The target is a MepB family protein from Arenibacter.

Target sequence: MPIDTCDLYITKLEMEKEGQTYEACSYELGTLKVRARRSKITPKKCGQFVTVWKRDENGQTTPFKDSDSIDLLVITSCQGSLLGQFIFPKSILVEKGIIASSKNRGKRGFRVYPPWSKPMNKTAQSTQRWQKNYFIYSEK

Starting nanobody, numbered sequentially: QVQLVETGGGLVQPGGSLRLSCTASGFTGNPILMTWYRQAPGKQRELVAVIIVPADITNYTDSVRGRFTISRDNTKNMVYLQMNSLKPEDTAVYYCNVNRRRSWGQGTQVTVSS

In silico complex, binder last:
């Protein structure tokens, strides 16, 4: 499962037709709309990568927008025995330019840096610093 | 060990108010997702309210919306549930949870009865 749901009641769990490489699914937590993903370790770069896009009316991939029905993006990250989840509210994703708004065009994917990652460049270190405020380790 | 302690329950009349408190200790990292659940006799545990830090995004099950308010105190690692306009249907044991931990406290009993 791309999410840790052992102590929460979730509803309307659906596997998304696309994004299976990232175990994409959606569900509701109470009335909060959740999009869930599993990030992937990639060769040659620190951290992990995850896609967060949708298709528009013409079938083209596009970032999520601040007007979209999404409240949280939950990203499960794993490396060996290390496991945890980022719980990102829409507001921080808009602020950081991941979800599109009047100020930012958004992104189709981005890197996450779990606390166990050791990024070497300043940009990645800055990204890890804000992301760790949204990260929880999973219980075994 | 994560430990959760719920307090503030009691017996109240319909239309009354109670304030529940939850202290959480023994976990690493910051609390991000804080929830209140309740379980009435013979029923499944149900979500009541959630707050997500640091933006303080809140949400409630429909039966309590407008009557209950979840809040928190970062400096004391505390979560609160202010319950107003209580109804007999709110009678339950109330539990808090932090960061989706599998550990549960003993809960606090709320009884709404004339």
């Amino acid at each position: 499962m791309p999410i840790d749901t052992c102590d929460l009641y979730i509803t309307k769990l659906e596997m998304e037709k696309e994004g299976q490489t990232y175990e994409a699914c959606s569900y509701e937590l109470g009335t909060l709309k959740v999009r869930a993903r599993r990030s992937k370790i990639t060769p040659k770069k620190c951290g992990q990568f995850v896609t967060v896009w949708k298709r528009d009316e013409n079938g083209q991939t596009t970032p999520f927008k601040d007007s979209d029905s999404i409240d949280l993006l939950v990203i499960t990250s794993c490396q060996g025995s290390l496991l945890g989840q980022f719980i990102f509210p829409k507001s921080i994703l808009v602020e950081k330019g991941i979800i599109a708004s009047s100020k930012n065009r958004g992104k189709r994917g981005f890197r996450v840096y779990p606390p166990w990652s050791k990024p070497m460049n300043k940009t990645a270190q800055s990204t890890q610093r804000w992301q760790k405020n949204y990260f929880i380790y999973s219980e075994k | 060990q994560v430990q959760l302690v719920e307090t503030g329950g009691g017996l109240v009349q319909p239309g009354g108010s109670l304030r529940l408190s939850c202290t959480a200790s023994g976990f690493t990292g910051n609390p991000i997702l804080m929830t209140w659940y309740r379980q009435a006799p013979g029923k499944q545990r149900e979500l009541v309210a959630v707050i997500i830090v640091p933006a303080d995004i809140t949400n409630y099950t429909d039966s309590v919306r407008g009557r209950f308010t979840i809040s928190r105190d970062n400096t004391k690692n505390m979560v609160y549930l202010q319950m107003n306009s209580l109804k007999p249907e709110d009678t339950a044991v109330y539990y808090c949870n932090v960061n989706r931990r599998r550990s549960w406290g003993q809960g606090t009993q709320v009884t709404v009865s004339s």

All structures and outcomes here come from computation, not from experiment.

Q: What does I32W+I52S do to the starting nanobody?

A: The pair is predicted to be damaging. Ile32 in CDR1 originally lies against target Tyr134, Phe135 and Ile136, and Ile52 in CDR2 against target Leu72. The variant cannot be placed reliably, and neither substitution can be blamed alone.

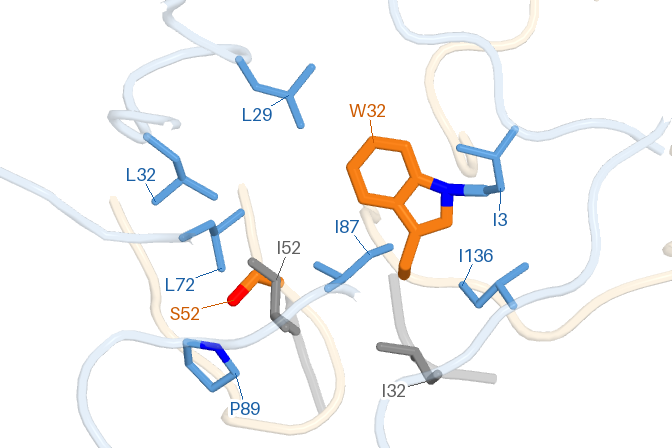
I32W+I52S near target Leu72 and Ile136, with old side chains gray, new ones orange and target residues blue. Here and below, any dashes link polar atoms that lie close in one sampled model; the text follows the consensus of the predictions, so the two can differ.

Q: How does R102G, in CDR3, fare?

A: It comes out behind in the prediction. Binder Arg102 touches target Cys6, and its backbone hydrogen-bonds to target Glu139. With glycine no dependable pose emerges, perhaps because the loop loses packing and gains flexibility.

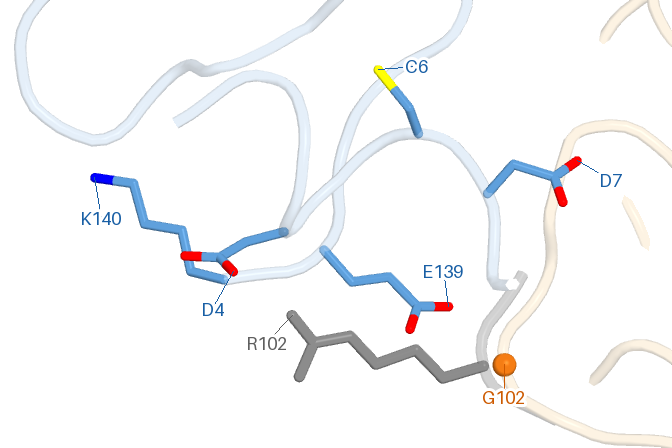
R102G beside target Cys6 and Glu139.

Q: What about R100Y in the same loop?

A: It is predicted to be tolerated, without gain, so the starting design remains the running best. Binder position 100 trades a hydrogen bond to target Gln85 for packing against Leu8, Leu29 and Ile87. The polar and hydrophobic contacts may roughly balance.

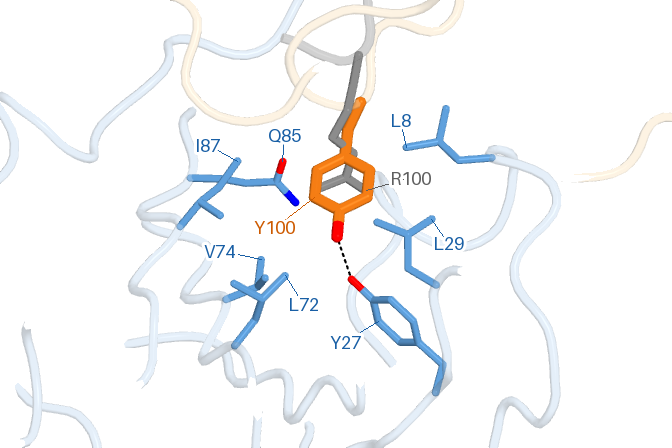
R100Y among target Leu8, Leu29, Gln85 and Ile87.

Q: What follows from P31L in CDR1?

A: The calculation strongly favors it, and it becomes the running best. Neither residue keeps a steady hold on the target. Elsewhere, binder Arg100 gains a hydrogen bond to target Tyr27 and contact with Ile136, and binder Trp104 reaches target Tyr9, while binder Ile32 leaves target Phe135. Removing proline's backbone constraint may let the nanobody settle differently.

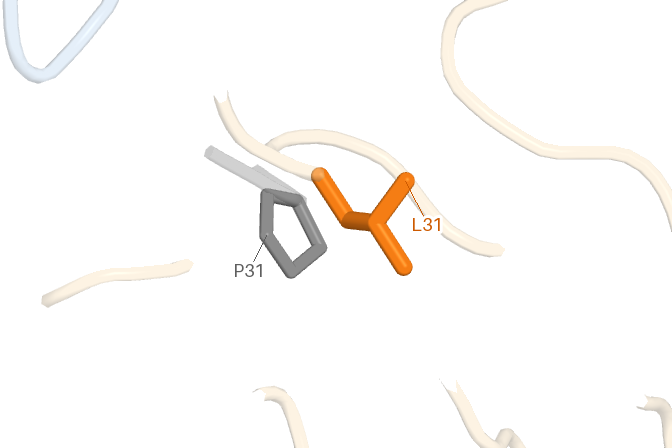
P31L, with no target residue near enough to draw.

Q: With Leu31 in place, what does I52Y do?

A: It is predicted to be advantageous and is carried forward. Tyrosine keeps isoleucine's contacts with target Leu72 and Ile87, reaches Pro89 and hydrogen-bonds to the Ile87 backbone. A ring with a polar tip seems to suit this hydrophobic patch with exposed backbone. Binder Asn30 also gains hydrogen bonds to the target backbone at Lys132 and Phe135.

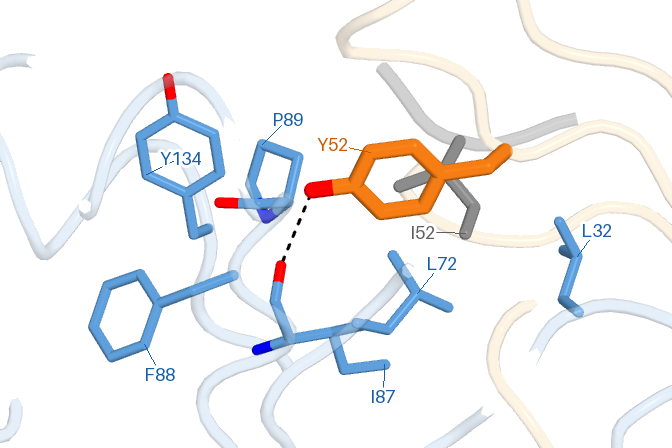
I52Y near target Leu72, Ile87 and Pro89.

Q: How does R102Q compare?

A: It is far inferior by the score. In the running best, Arg102 rests against target Thr5 and hydrogen-bonds with Glu139, involving both residues' backbones. Glutamine only grazes Glu139, suggesting that arginine's reach or charge matters here.

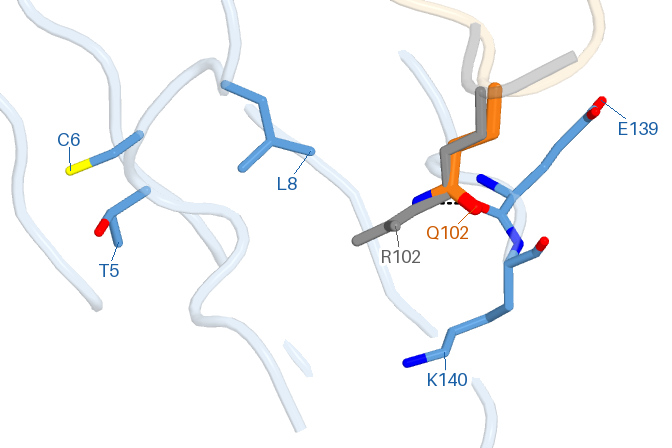
R102Q beside target Thr5 and Glu139.

Q: And S103G, one position along?

A: The model makes this variant much less likely to bind. Binder Ser103 only brushes target Glu139, yet with glycine that contact fades and binder Arg102 loses its hydrogen bond to the Glu139 backbone. Serine may help position its neighbor.

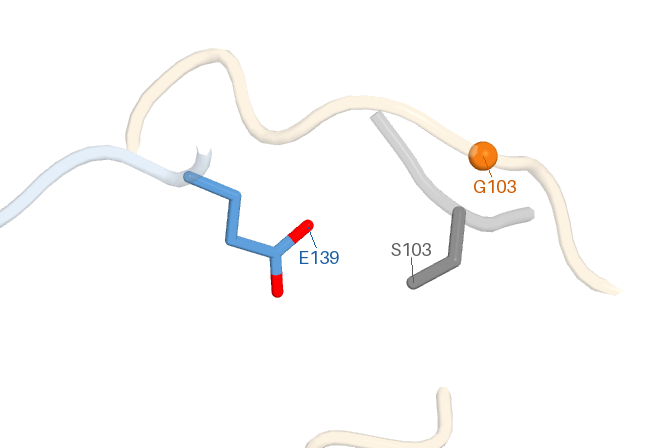
S103G near target Glu139.

Q: What happens with P54I in CDR2?

A: It is strongly disfavored by the calculation. Binder Pro54 sits against target Tyr134, whereas the isoleucine variant has no trustworthy placement. Proline's compact ring may both fit the aromatic surface and shape the loop.

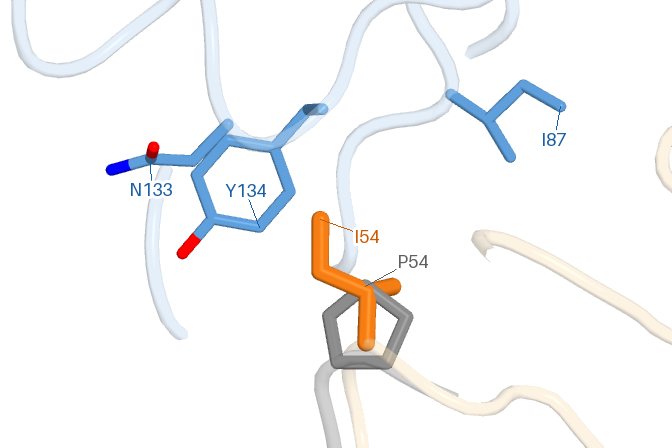
P54I laid onto the earlier design's pose, near target Asn133 and Tyr134.

Q: Where does L33E+R102S land?

A: Far behind in the prediction. Binder Leu33 in CDR1 covers target Leu29 and Ile87, and binder Arg102 holds target Glu139; the variant's pose is uncertain. A charge on that hydrophobic patch could be costly, but so could losing arginine.

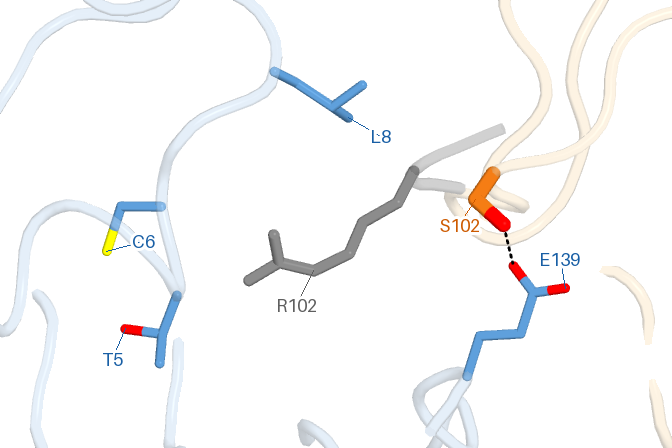
The R102S substitution near target Thr5 and Glu139.

Q: What is the effect of R101N in CDR3?

A: It is predicted to be very damaging. Binder Arg101 forms a salt bridge with target Glu139, while the shorter, neutral asparagine finds no lasting partner. The binder's Asn30 hydrogen bonds also disappear, so the effect appears to spread to CDR1.

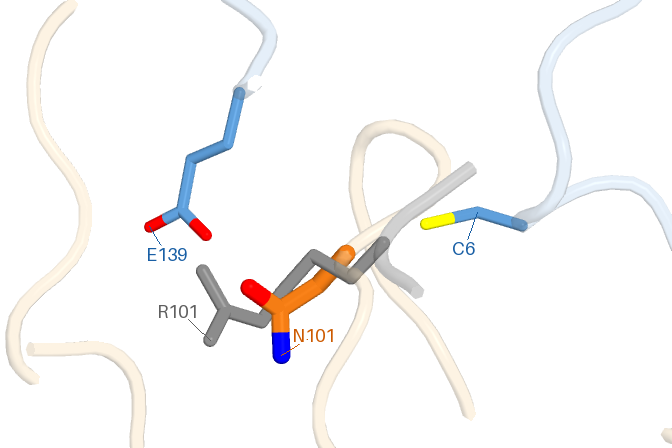
R101N near target Cys6 and Glu139.

Q: How does Y52L fare?

A: It comes out well behind in the prediction. Leucine still meets target Leu72 and Ile87, but misses Pro89 and has no hydroxyl for the Ile87 backbone. Binder Asn30 loses its hydrogen bonds too. Hydrophobicity alone seems insufficient here.

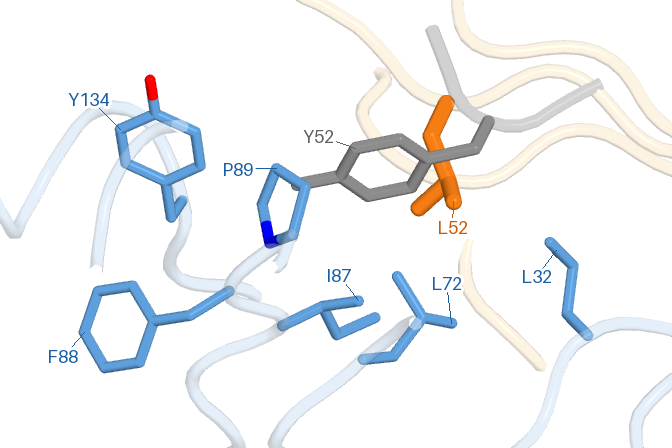
Y52L beside target Leu72, Ile87 and Pro89.

Q: What about L33A+R102K?

A: This variant is much less likely to bind, by the model, and its position on the target is unresolved. Alanine offers less surface to target Leu29 and Ile87, while lysine keeps arginine's charge without its branched hydrogen-bonding group. Either could contribute.

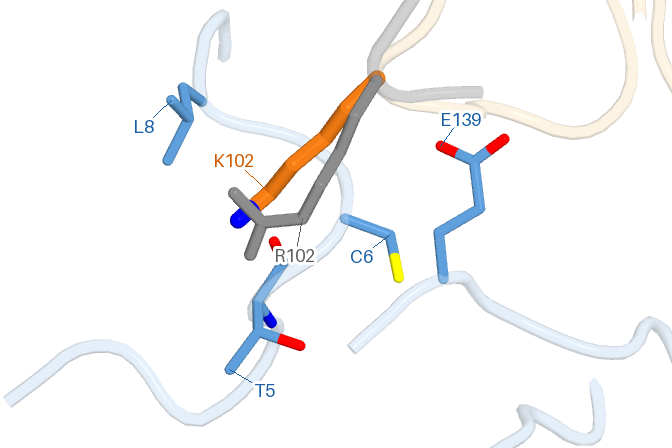
R102K laid onto the earlier design's pose, near target Thr5 and Glu139.

Q: What does N30H do in CDR1?

A: The calculation heavily disfavors it. Binder Asn30 hydrogen-bonds to the backbone of target Lys132 and Phe135 and lies against Asn133. Histidine only skims this area, possibly because its ring cannot reproduce the amide's geometry.

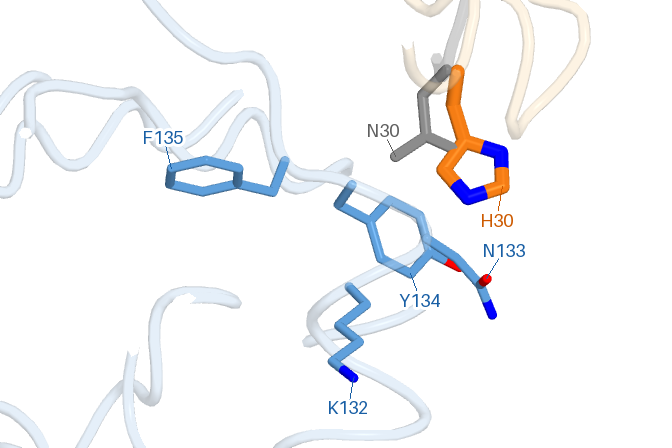
N30H near target Lys132, Asn133 and Phe135.

Q: How does I32L+P54M compare with the running best?

A: By the score it is markedly inferior. Both new residues still touch target Tyr134, and binder Leu32 keeps target Ile136 but loses Ile87. Binder Arg102 also gives up its bond to the target Glu139 backbone. Shape may matter at both sites, though their effects cannot be separated.

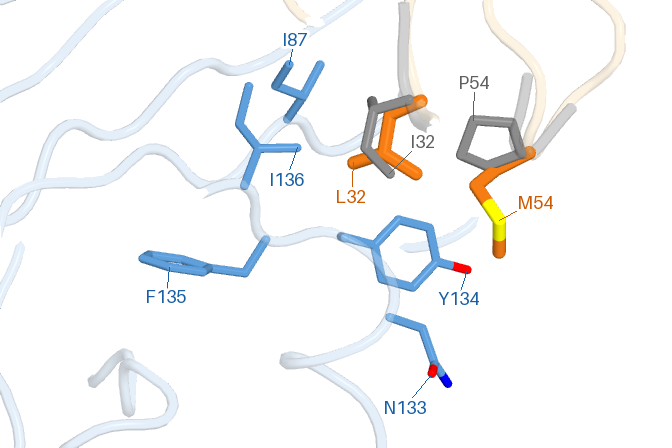
I32L+P54M near target Ile87, Tyr134 and Ile136.

Q: What comes of R101G?

A: It falls far behind in the prediction. As with asparagine, the salt bridge to target Glu139 goes, along with binder Asn30's hydrogen bonds and binder Leu33's contact with target Leu29. The repeated pattern suggests that this charge pair helps anchor the wider interface.

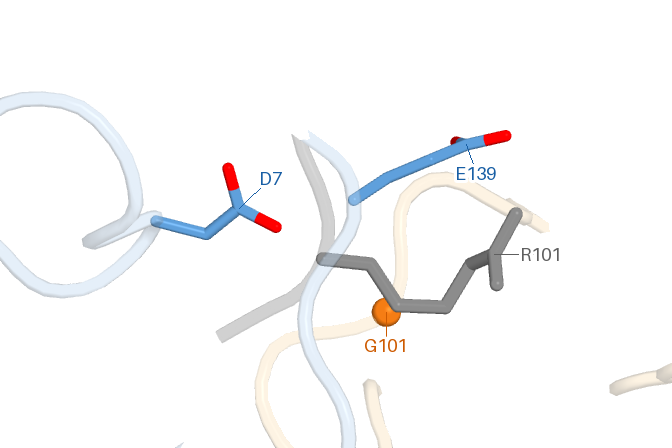
R101G near target Asp7 and Glu139.

Q: And S103P?

A: It is predicted to be highly damaging. Like glycine, proline makes no stable target contact and costs binder Arg102 its bond to the target Glu139 backbone. Binder Trp104 also leaves target Tyr9. Both loosening and stiffening this position apparently disturb CDR3.

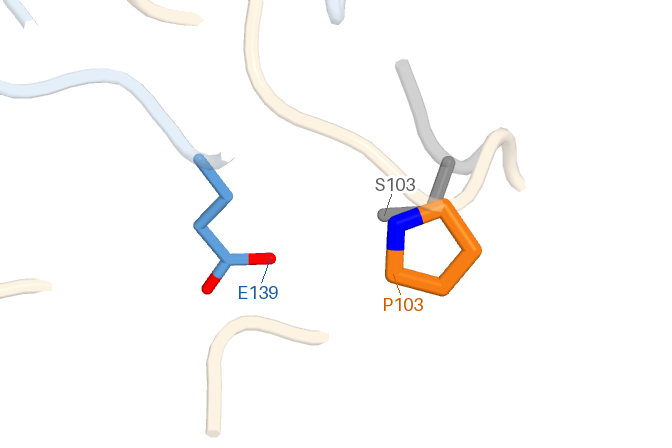
S103P beside target Glu139.

Q: What does R100H change?

A: The variant is far inferior by the score. Binder Arg100 now forms a salt bridge with target Asp4, touches Cys6 and hydrogen-bonds to Tyr27 and Gln85. Histidine only lies against target Tyr9, seemingly lacking both arginine's polar reach and the compensating packing that tyrosine finds in the starting design.

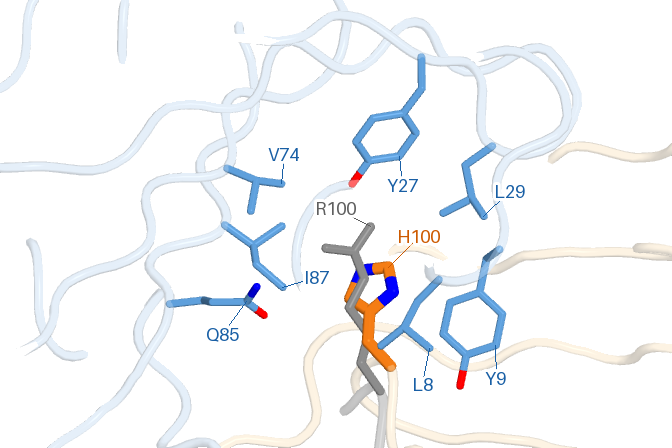
R100H among target Tyr9, Tyr27 and Gln85.

Q: How does Y52I+V53A fare in CDR2?

A: It comes out ahead in the prediction and becomes the running best. Binder Ile52 keeps only target Leu72, and binder Asn30 loses its hydrogen bonds. Binder Ala53 lightly touches target Asn133 and Tyr134, where valine has no steady contact, and binder Thr28, Ile57 and Arg100 pick up target Tyr137, Pro89 and Ile136, respectively. Only V53A separates this design from the earlier P31L variant, so alanine appears helpful alongside Ile52, perhaps by giving the loop room.

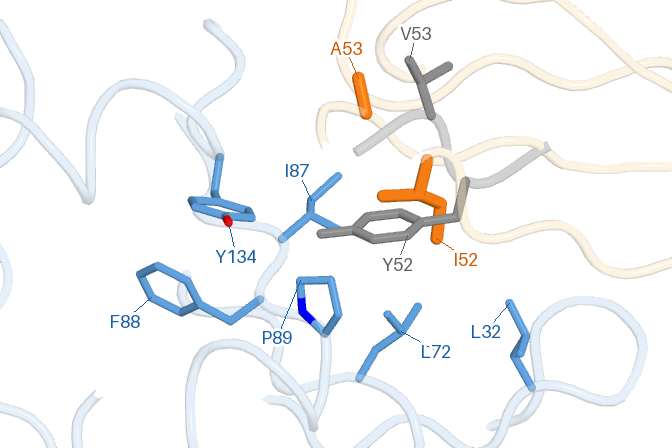
Y52I+V53A near target Leu72, Pro89 and Tyr134.

The best design overall carries P31L+V53A and is predicted to be far superior to the start: QVQLVETGGGLVQPGGSLRLSCTASGFTGNLILMTWYRQAPGKQRELVAVIIAPADITNYTDSVRGRFTISRDNTKNMVYLQMNSLKPEDTAVYYCNVNRRRSWGQGTQVTVSS

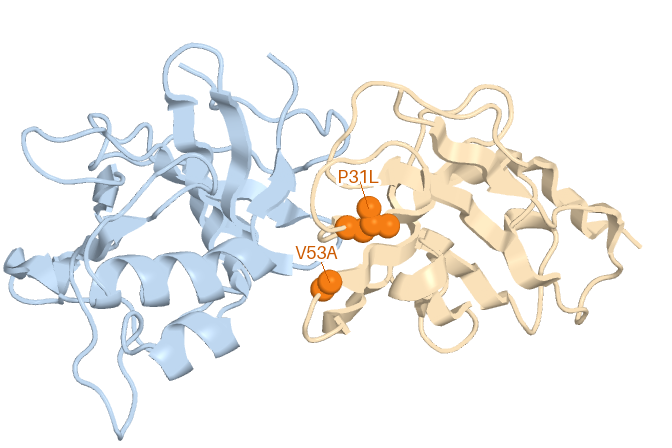
The final complex, with the target pale blue, the binder pale orange and side chains that differ from the start as orange spheres.

Against this target, the predictions favor a binder that combines an arginine-rich CDR3 with closely fitted hydrophobic packing. Binder Arg101 and Arg102 engage target Glu139, apparently supported by binder Ser103, while binder Arg100 hydrogen-bonds to target Tyr27 and Gln85. Binder Ile32 and Pro54 cover target Tyr134, binder Leu33 and Leu47 meet target Leu29, and the framework's Tyr37, Arg45 and Trp104 gather around target Tyr9.

In the binder's other loop positions, the calculation prefers leucine to proline at 31, and either tyrosine at 52 or, better, isoleucine there with alanine at 53. It disfavors replacing Arg101 or Arg102, histidine at 30 or 100, glycine or proline at 103, leucine in place of Tyr52, and isoleucine at 54. Positions 31, 53 and 103 suggest that residues with little target contact can matter greatly, probably through how they position the loops.